# Nanobody variants against a Flavobacteriia shikimate kinase

The target was shikimate kinase from Flavobacteriia.

Target sequence: MILVLIGYMASGKSTIGRILAKKLDYDFIDLDDFIEEKEKMAVSSVFKTKGEIYFRKIESQYLKEIISEKANIVLSLGGGTPCYNSNMDVILNANNVKSVYLKASIKTLIDRLKNEKSKRPLVAHIETDEVLTEFIGKHLFERGQYYNQASKVVSTDDKAETVIIDELLFELF

Starting nanobody sequence, numbered sequentially along the chain: QLQLVESGGGLVQAGGSMRLSCAASRNSIFSKVGWHRQAPGKQRELVAKIEDGKTDYADSVKGRFTISRDNTKNTVYLQMNSLKVEDTAVYYCAAIDKPEKRTYWGQGTQVTVSS

The two are predicted to dock like this:
């Protein structure tokens, strides 16, 4: 079985995903890391040298490859992945895949992103907290329509990681 | 907002029996219901669940505990027999609301098994 984690940047997908995978004795795969390994360059370099259209094409191809060839994994998607190229349809229609939206409130996301702006290209150029809040609010509203299509939703706000994992296990199994 | 309320907990001697109840505050369709517990100093763990008419139990309680539900009363039960001191914990009801795709938790009820 493949467990797909969906959510906005800074929602905790990688942290929770690694803990979940360890608990299940599953492998953990980050799709962006998988792309970097296959393309032999950073995702940012792929965008700069080959463009966004190319990136979204190979992202969709590698997503399909993982779903068809792997088993017993936790797969963390990039925040944009569900929003492009019918990728949500691929995830929802695969019999061996269960999807979970890890939902964090806008406030939680903004608080995390204030401390990480330089590490996140999409928001690195945003100079004020007010502009960041407006950008995140609008961006999440646009993307939330895709995230909410996930088979399951788990809120991460105000929960210890152990509680989140217990809830994920109850939702998925 | 939907609420789950546990009842029936308390003090019981080892070897005894106890029945926990979990009432939902409104009618809803639950895709899964279950009981979890958290013993002092331990992580919360699944005890029993019902999904699609199938029951499943933690190994530590198999043959001693029985989960059931009454959809006409929106109530989930946990019958606990042959209780052991190790069963001492706070017991939490959980239900996945099908329309909202959301897990609801009760506040917990204390079960204390004395020797």
């Amino acid at each position: 079985m493949i467990l797909v984690l969906i959510g906005y940047m800074a929602s905790g997908k990688s942290t929770i995903g690694r803990i979940l995978a360890k608990k299940l004795d599953y492998d953990f795969i980050d799709l962006d890391d998988f792309i970097e390994e296959k393309e032999k360059m950073a995702v940012s370099s792929v965008f700069k040298t080959k463009g966004e259209i190319y990136f979204r094409k190979i992202e969709s191809q590698y997503l399909k490859e993982i779903i068809s060839e792997k088993a017993n994994i936790v797969l963390s998607l990039g925040g944009g992945t569900p929003c492009y190229n019918s990728n949500m349809d691929v995830i929802l229609n695969a019999n061996n895949v269960k999807s979970v939206y890890l939902k964090a409130s806008i406030k939680t996301l903004i608080d995390r992103l204030k401390n990480e702006k330089s590490k996140r290209p999409l928001v690195a150029h945003i100079e004020t907290d007010e502009v960041l809040t407006e950008f995140i609010g609008k961006h999440l509203f646009e993307r939330g329509q895709y995230y909410n299509q996930a088979s399951k939703v788990v809120s991460t706000d105000d929960k210890a990681e152990t509680v989140i994992i217990d809830e994920l296990l109850f939702e998925l199994f | 907002q939907l609420q789950l309320v546990e009842s029936g907990g308390g003090l019981v001697q080892a070897g005894g029996s106890m029945r926990l109840s979990c009432a939902a505050s409104r009618n809803s369709i639950f895709s899964k219901v279950g009981w979890h517990r958290q013993a002092p100093g331990k992580q919360r763990e699944l005890v029993a669940k019902i999904e699609d008419g199938k029951t499943d139990y933690a190994d530590s309680v198999k043959g001693r505990f029985t989960i059931s539900r009454d959809n006409t009363k929106n109530t989930v039960y946990l019958q606990m027999n042959s209780l052991k001191v190790e069963d001492t914990a706070v017991y939490y009801c959980a239900a996945i609301d099908k329309p909202e795709k959301r897990t609801y938790w009760g506040q917990g009820t204390q079960v204390t098994v004395s020797s």

All structures and binding effects described here were computed, and none was measured in an experiment.

## 1. A to W at position 94

Swapping A to W at position 94, in the binder's CDR3, was predicted to be strongly deleterious. A94 had rested against target F170, whereas the W94 variant could not be placed reliably on the target. A bulky indole probably did not fit where a methyl group had met the aromatic ring. The starting design remained the current lead.

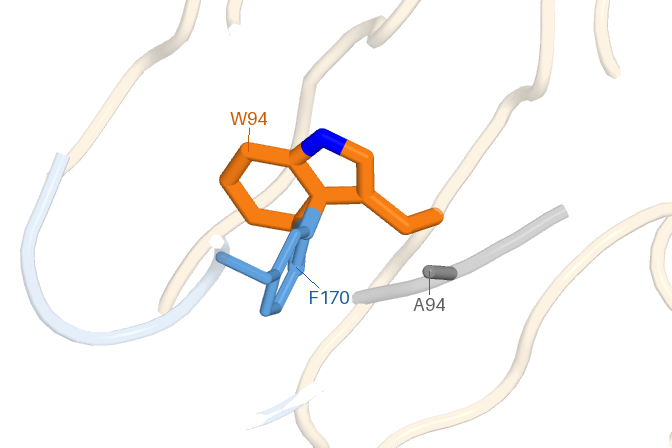
A to W at position 94 near target F170, with the old side chain in gray, the new one in orange and the target in blue. These views use one predicted model apiece and draw its polar contacts as dashes; some don't hold up in repeat predictions, and the text doesn't count them.

## 2. G to R at position 34

In CDR1, G to R at position 34 was predicted to be roughly neutral. G34 had only grazed target F170, while R34 lay against that residue and hydrogen-bonded to its backbone. The binder also adopted a different pose, so the added contacts may have been offset by the rearrangement. The swap was not kept.

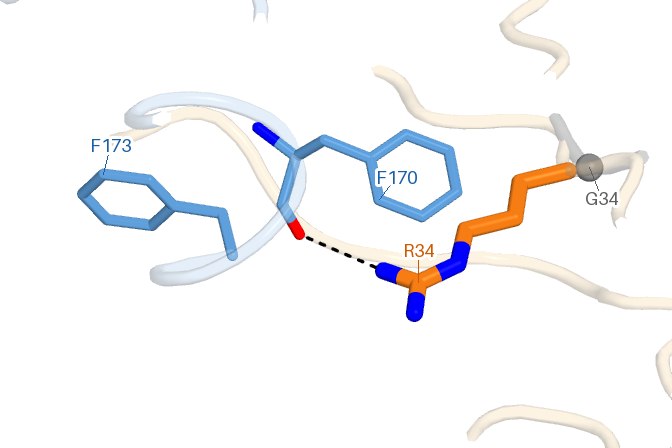
G to R at position 34 with target F170 and F173, the old binder overlaid on the new pose.

## 3. T to N at position 103

The CDR3 swap of T to N at position 103 was computed to be highly unfavorable. T103 had contacted target E167 and F170 and hydrogen-bonded to E171 through both side chain and backbone. With asparagine, no dependable binding mode emerged. Asparagine can also donate hydrogen bonds, so threonine's branched shape or the exact placement of its hydroxyl may have mattered. The current lead kept T103.

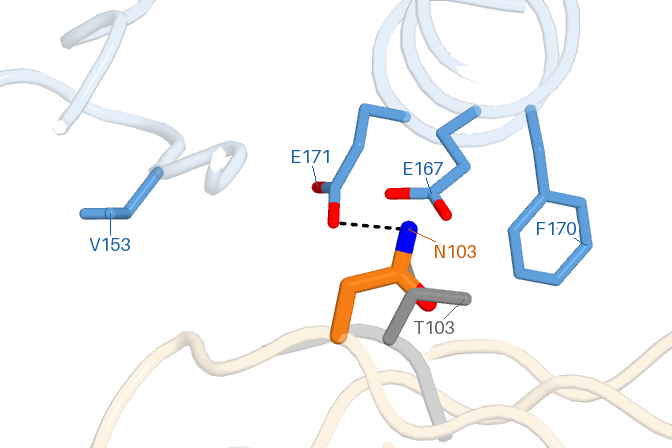
T to N at position 103, shown with target V153, E167, F170 and E171.

## 4. I to V at position 96 and T to R at position 103

A variant combining I to V at position 96 with T to R at position 103, both in CDR3, was predicted to be strongly deleterious. I96 had sat against target F170 and E171, next to the patch covered by T103. The variant's orientation was uncertain. Valine may have left a gap, or arginine may have disrupted the short-range bonding to E171, but the effects could not be separated. Neither swap was retained.

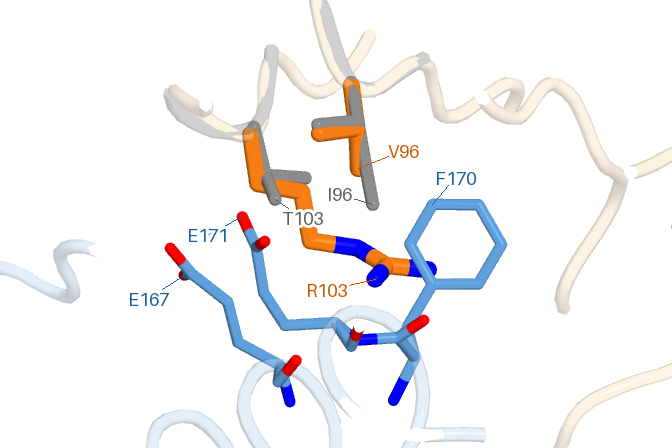
I to V at position 96 and T to R at position 103, overlaid on the earlier pose with target E167, F170 and E171.

## 5. G to V at position 34 and E to V at position 51

Together, G to V at position 34 in CDR1 and E to V at position 51 in CDR2 were computed to be very unfavorable. G34 had made only marginal contact with target F170, as had E51 with target F173, yet the variant had no convincing placement. Those faint contacts did not explain so large an effect, and the pair was dropped.

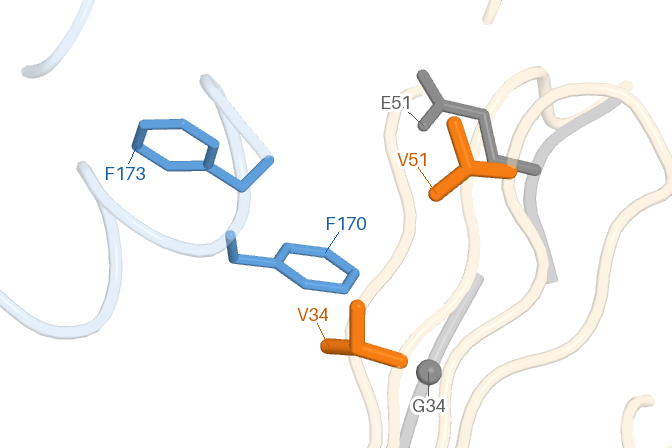
G to V at position 34 and E to V at position 51, superposed on the earlier pose with target F170 and F173.

## 6. V to L at position 33

Swapping V to L at position 33, in CDR1, was predicted to be beneficial. Both side chains merely brushed target F170. Elsewhere, binder K101 gained a backbone-to-backbone hydrogen bond with target V153. The effect was therefore probably indirect, perhaps through a change in the nanobody's internal packing that adjusted CDR3. This variant became the current lead.

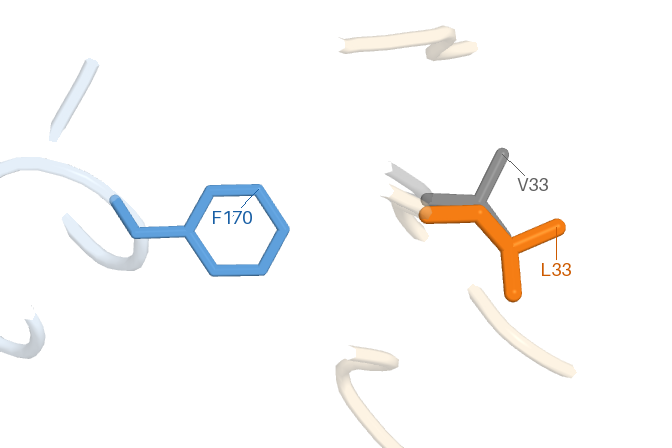
V to L at position 33, shown with target F170.

## 7. K to R at position 101

In CDR3, K to R at position 101 was computed to be favorable. K101 had hydrogen-bonded to the backbones of target N148 and A150, leaned on S151 and paired its own backbone with that of V153. R101 kept the bonds to N148 and A150, but now bonded to the S151 backbone and met V153 through packing. Binder T103 lost its backbone bond to target E171.

Arginine's broad guanidinium group can reach several backbone carbonyls at once, which may have outweighed the losses. R101 joined L33 in the current lead.

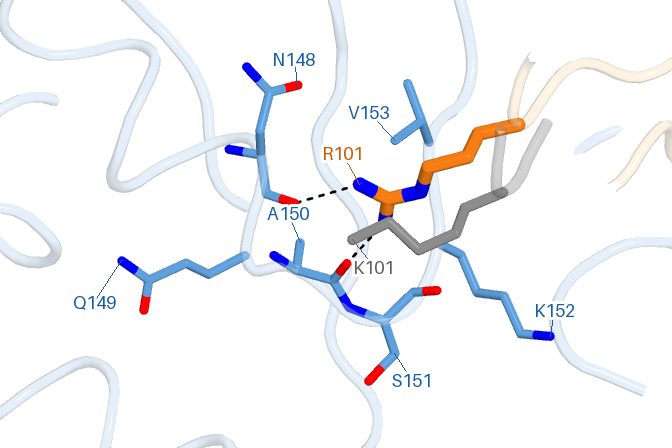
K to R at position 101 beside the target stretch from N148 to V153.

## 8. K to R at position 32 and A to Y at position 95

Pairing K to R at position 32 in CDR1 with A to Y at position 95 in CDR3 was predicted to be severely deleterious. K32 had lain against target F170 and hydrogen-bonded to the backbones of F170 and E171, while A95 had scarcely reached F170. No trustworthy complex was obtained for the variant. Either larger side chain could have crowded this region, and neither was carried forward.

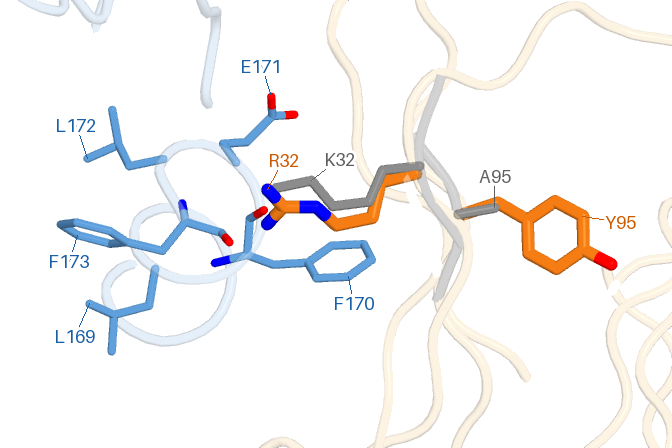
K to R at position 32 and A to Y at position 95, overlaid on the earlier pose with target L169 through F173.

## 9. L to I at position 33 and A to I at position 95

The combination of L to I at position 33 in CDR1 and A to I at position 95 in CDR3 was predicted to be beneficial. Both positions stayed at the fringe of target F170, while binder framework residue R44 gained a salt bridge with target D166. Isoleucine suits β-strands and hydrophobic interiors, so the pair may have supported the binding face from behind, although neither swap could be credited alone. The current lead now carried I33, I95 and R101.

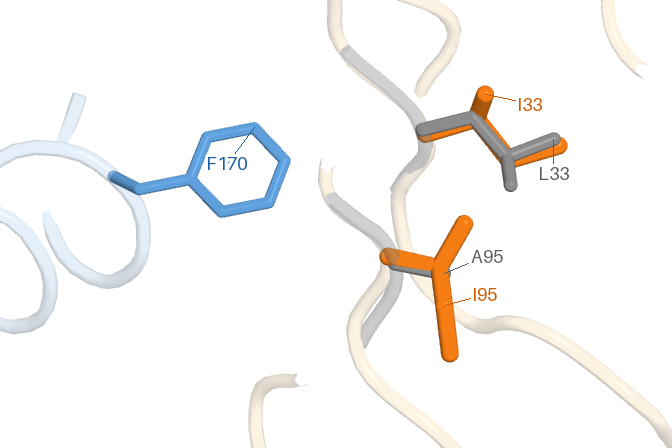
L to I at position 33 and A to I at position 95, shown with target F170.

## 10. I to L at position 96

Changing I to L at position 96 was computed to be strongly unfavorable. I96 had fitted against target F170 and E171, and the leucine variant lacked a well-defined pose. The two residues are alike in size and hydrophobicity, which suggested that the position of the branch mattered. I96 stayed.

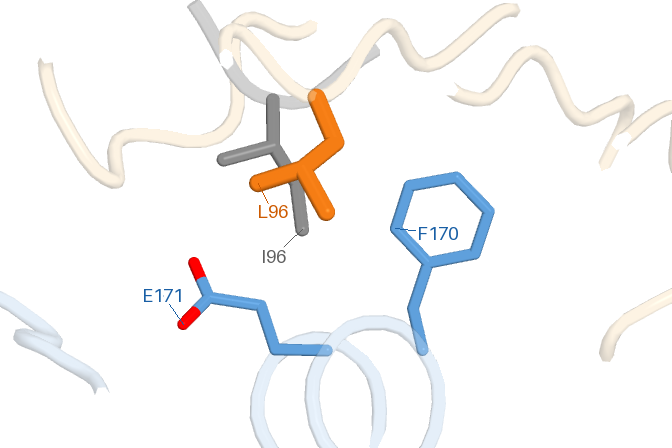
I to L at position 96 next to target F170 and E171.

## 11. I to M at position 96 and R to E at position 101

Made together, I to M at position 96 and R to E at position 101 were predicted to be highly deleterious. M96 lost the packing on target F170 and only skimmed K152 and E171. E101 held no persistent contact, whereas R101 had engaged target N148, A150 and V153. The pose shifted, bringing binder W105 against F170. Glutamate cannot donate hydrogen bonds to backbone carbonyls, and flexible methionine may have fitted poorly, so either could have contributed. The current lead was unchanged.

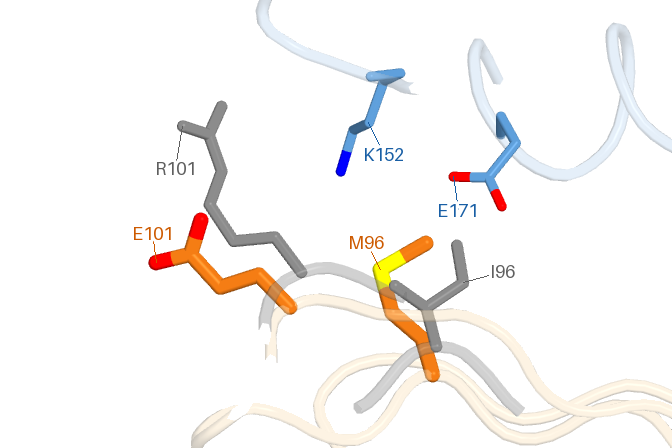
I to M at position 96 and R to E at position 101 with target K152 and E171, the old binder overlaid on the new pose.

## 12. K to R at position 49

The CDR2 swap of K to R at position 49 was computed to be unfavorable. Lysine and arginine each rested on F173, the target's last residue, and hydrogen-bonded to its backbone. The contacts thus offered no explanation for the difference. K49 was retained.

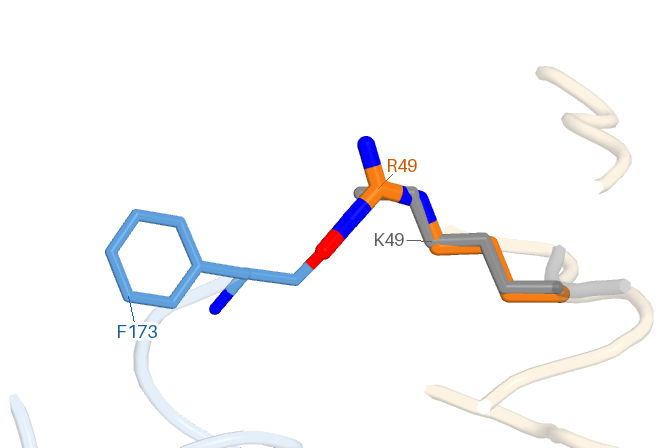
K to R at position 49 beside target F173.

## 13. I to R at position 96

A variant with I to R at position 96 was predicted to be strongly deleterious. Isoleucine's close fit against target F170 and E171 gave way to an uncertain placement of the whole binder. Although E171 offered a possible charge partner, a long polar side chain apparently could not replace compact hydrophobic packing. The swap was set aside.

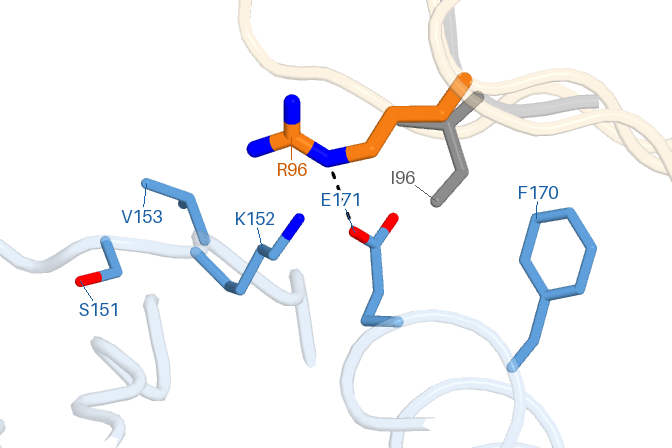
I to R at position 96, shown with target S151, K152, V153, F170 and E171.

## 14. K to M at position 49 and T to R at position 103

Combining K to M at position 49 with T to R at position 103 was computed to be very unfavorable. K49 had bonded to the backbone of target F173, and T103 had touched target E167 and bonded to E171. The variant could not be positioned with confidence. Methionine lacks lysine's hydrogen-bonding amine, and arginine may have been too long for the threonine site. Neither swap was tested alone, and neither was kept.

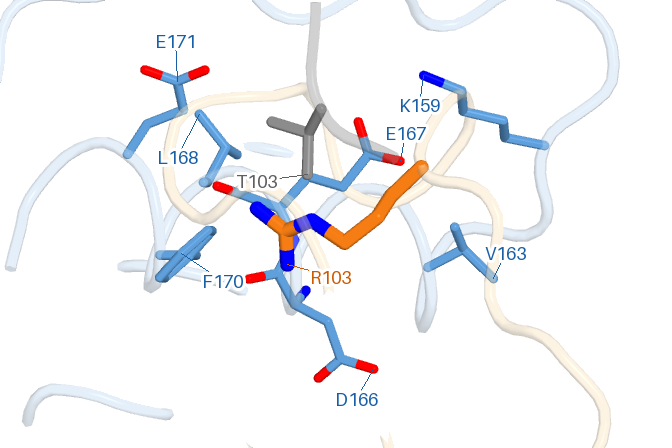
T to R at position 103, overlaid on the earlier pose with target residues including D166, E167, F170 and E171.

## 15. K to L at position 32 and A to F at position 94

The double swap of K to L at position 32 and A to F at position 94 was predicted to be severely deleterious. Both original residues had pressed against target F170, with K32 also bonding to its backbone, and the variant gave no credible pose. Loss of that bond, crowding by the new ring, or both could have been responsible. The current lead stood.

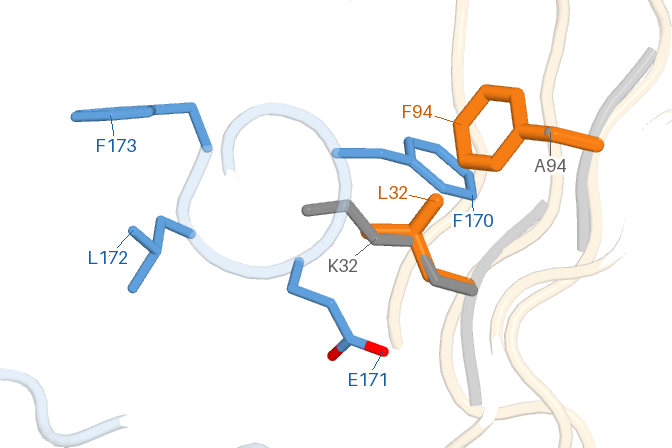
K to L at position 32 and A to F at position 94, superposed on the earlier pose with target F170 through F173.

## 16. K to V at position 32

On its own, K to V at position 32 was computed to be highly unfavorable. Lysine had supplied both a hydrocarbon stem to lie against target F170 and an amine to bond with its backbone. With valine, the binding geometry was unresolved, plausibly because a short nonpolar side chain offered neither the reach nor the donor. K32 was kept.

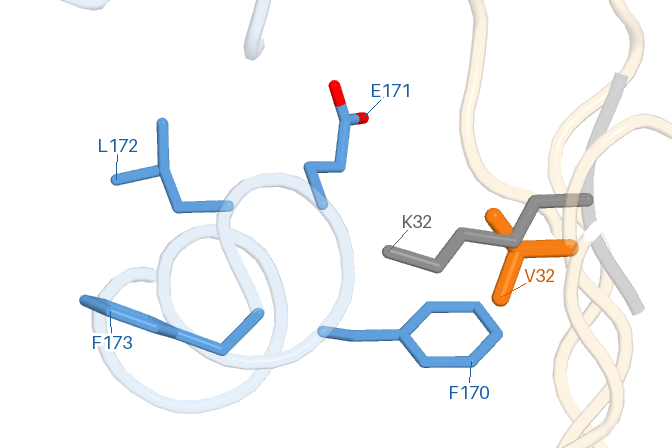
K to V at position 32, shown with target F170, E171, L172 and F173.

## 17. A to S at position 94 and I to L at position 96

A to S at position 94, together with I to L at position 96, was predicted to be strongly deleterious. S94 preserved alanine's contact with target F170, while L96 stayed against target E171 but lost F170. Leucine alone had been very unfavorable in variant 10, so it may have accounted for this result, leaving serine's own effect unknown. Both swaps were discarded.

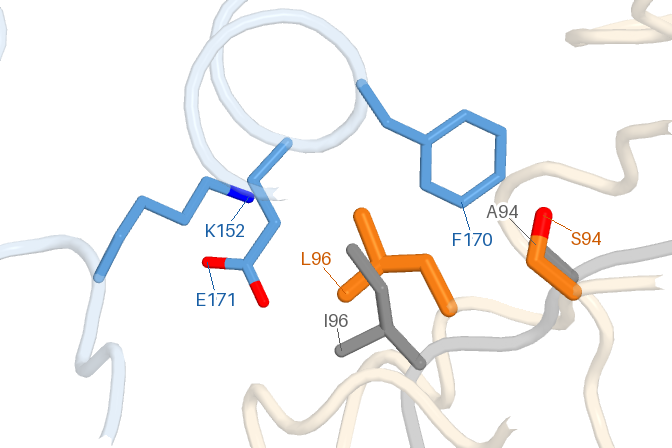
A to S at position 94 and I to L at position 96, shown with target K152, F170 and E171.

## The best design and what the predictions favored

Variant 9 was the best overall, and its predicted binding ranked far above that of the starting design. Its net changes were V to I at position 33, A to I at position 95 and K to R at position 101. Its interface was modelled with moderate confidence.

Final sequence: QLQLVESGGGLVQAGGSMRLSCAASRNSIFSKIGWHRQAPGKQRELVAKIEDGKTDYADSVKGRFTISRDNTKNTVYLQMNSLKVEDTAVYYCAIIDKPERRTYWGQGTQVTVSS

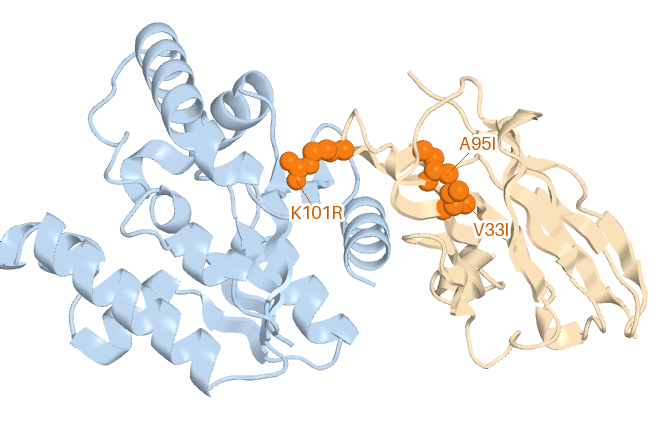
The whole final complex, with the target in pale blue, the binder in pale orange and side chains that differ from the start as orange spheres.

The predictions favored a close fit around target F170, supplied by binder K32, H36, L46, A94 and I96. The preferred side chains were a long hydrogen-bond donor, lysine, at position 32, a small residue at 94 and isoleucine specifically at 96. Hydrophobic, β-branched residues at 33 and 95 were favored as a pair, probably as indirect support.

Around that center, the predictions favored arginine at binder position 101 for the backbones of target N148 and A150, lysine at 49 for target F173, and threonine at 103 for target E167 and E171. Binder framework residues Q43, R44 and W105 added polar bonds to target K23, D166 and E167, respectively, although they were never varied.

The changes to avoid, by these predictions, were aromatic bulk at position 94, a short nonpolar residue at 32, and the tested replacements of K49, I96 or T103. Chemical similarity was a poor guide: K to R was favorable at 101 but unfavorable at 49, and even I to L at 96 carried a large predicted cost.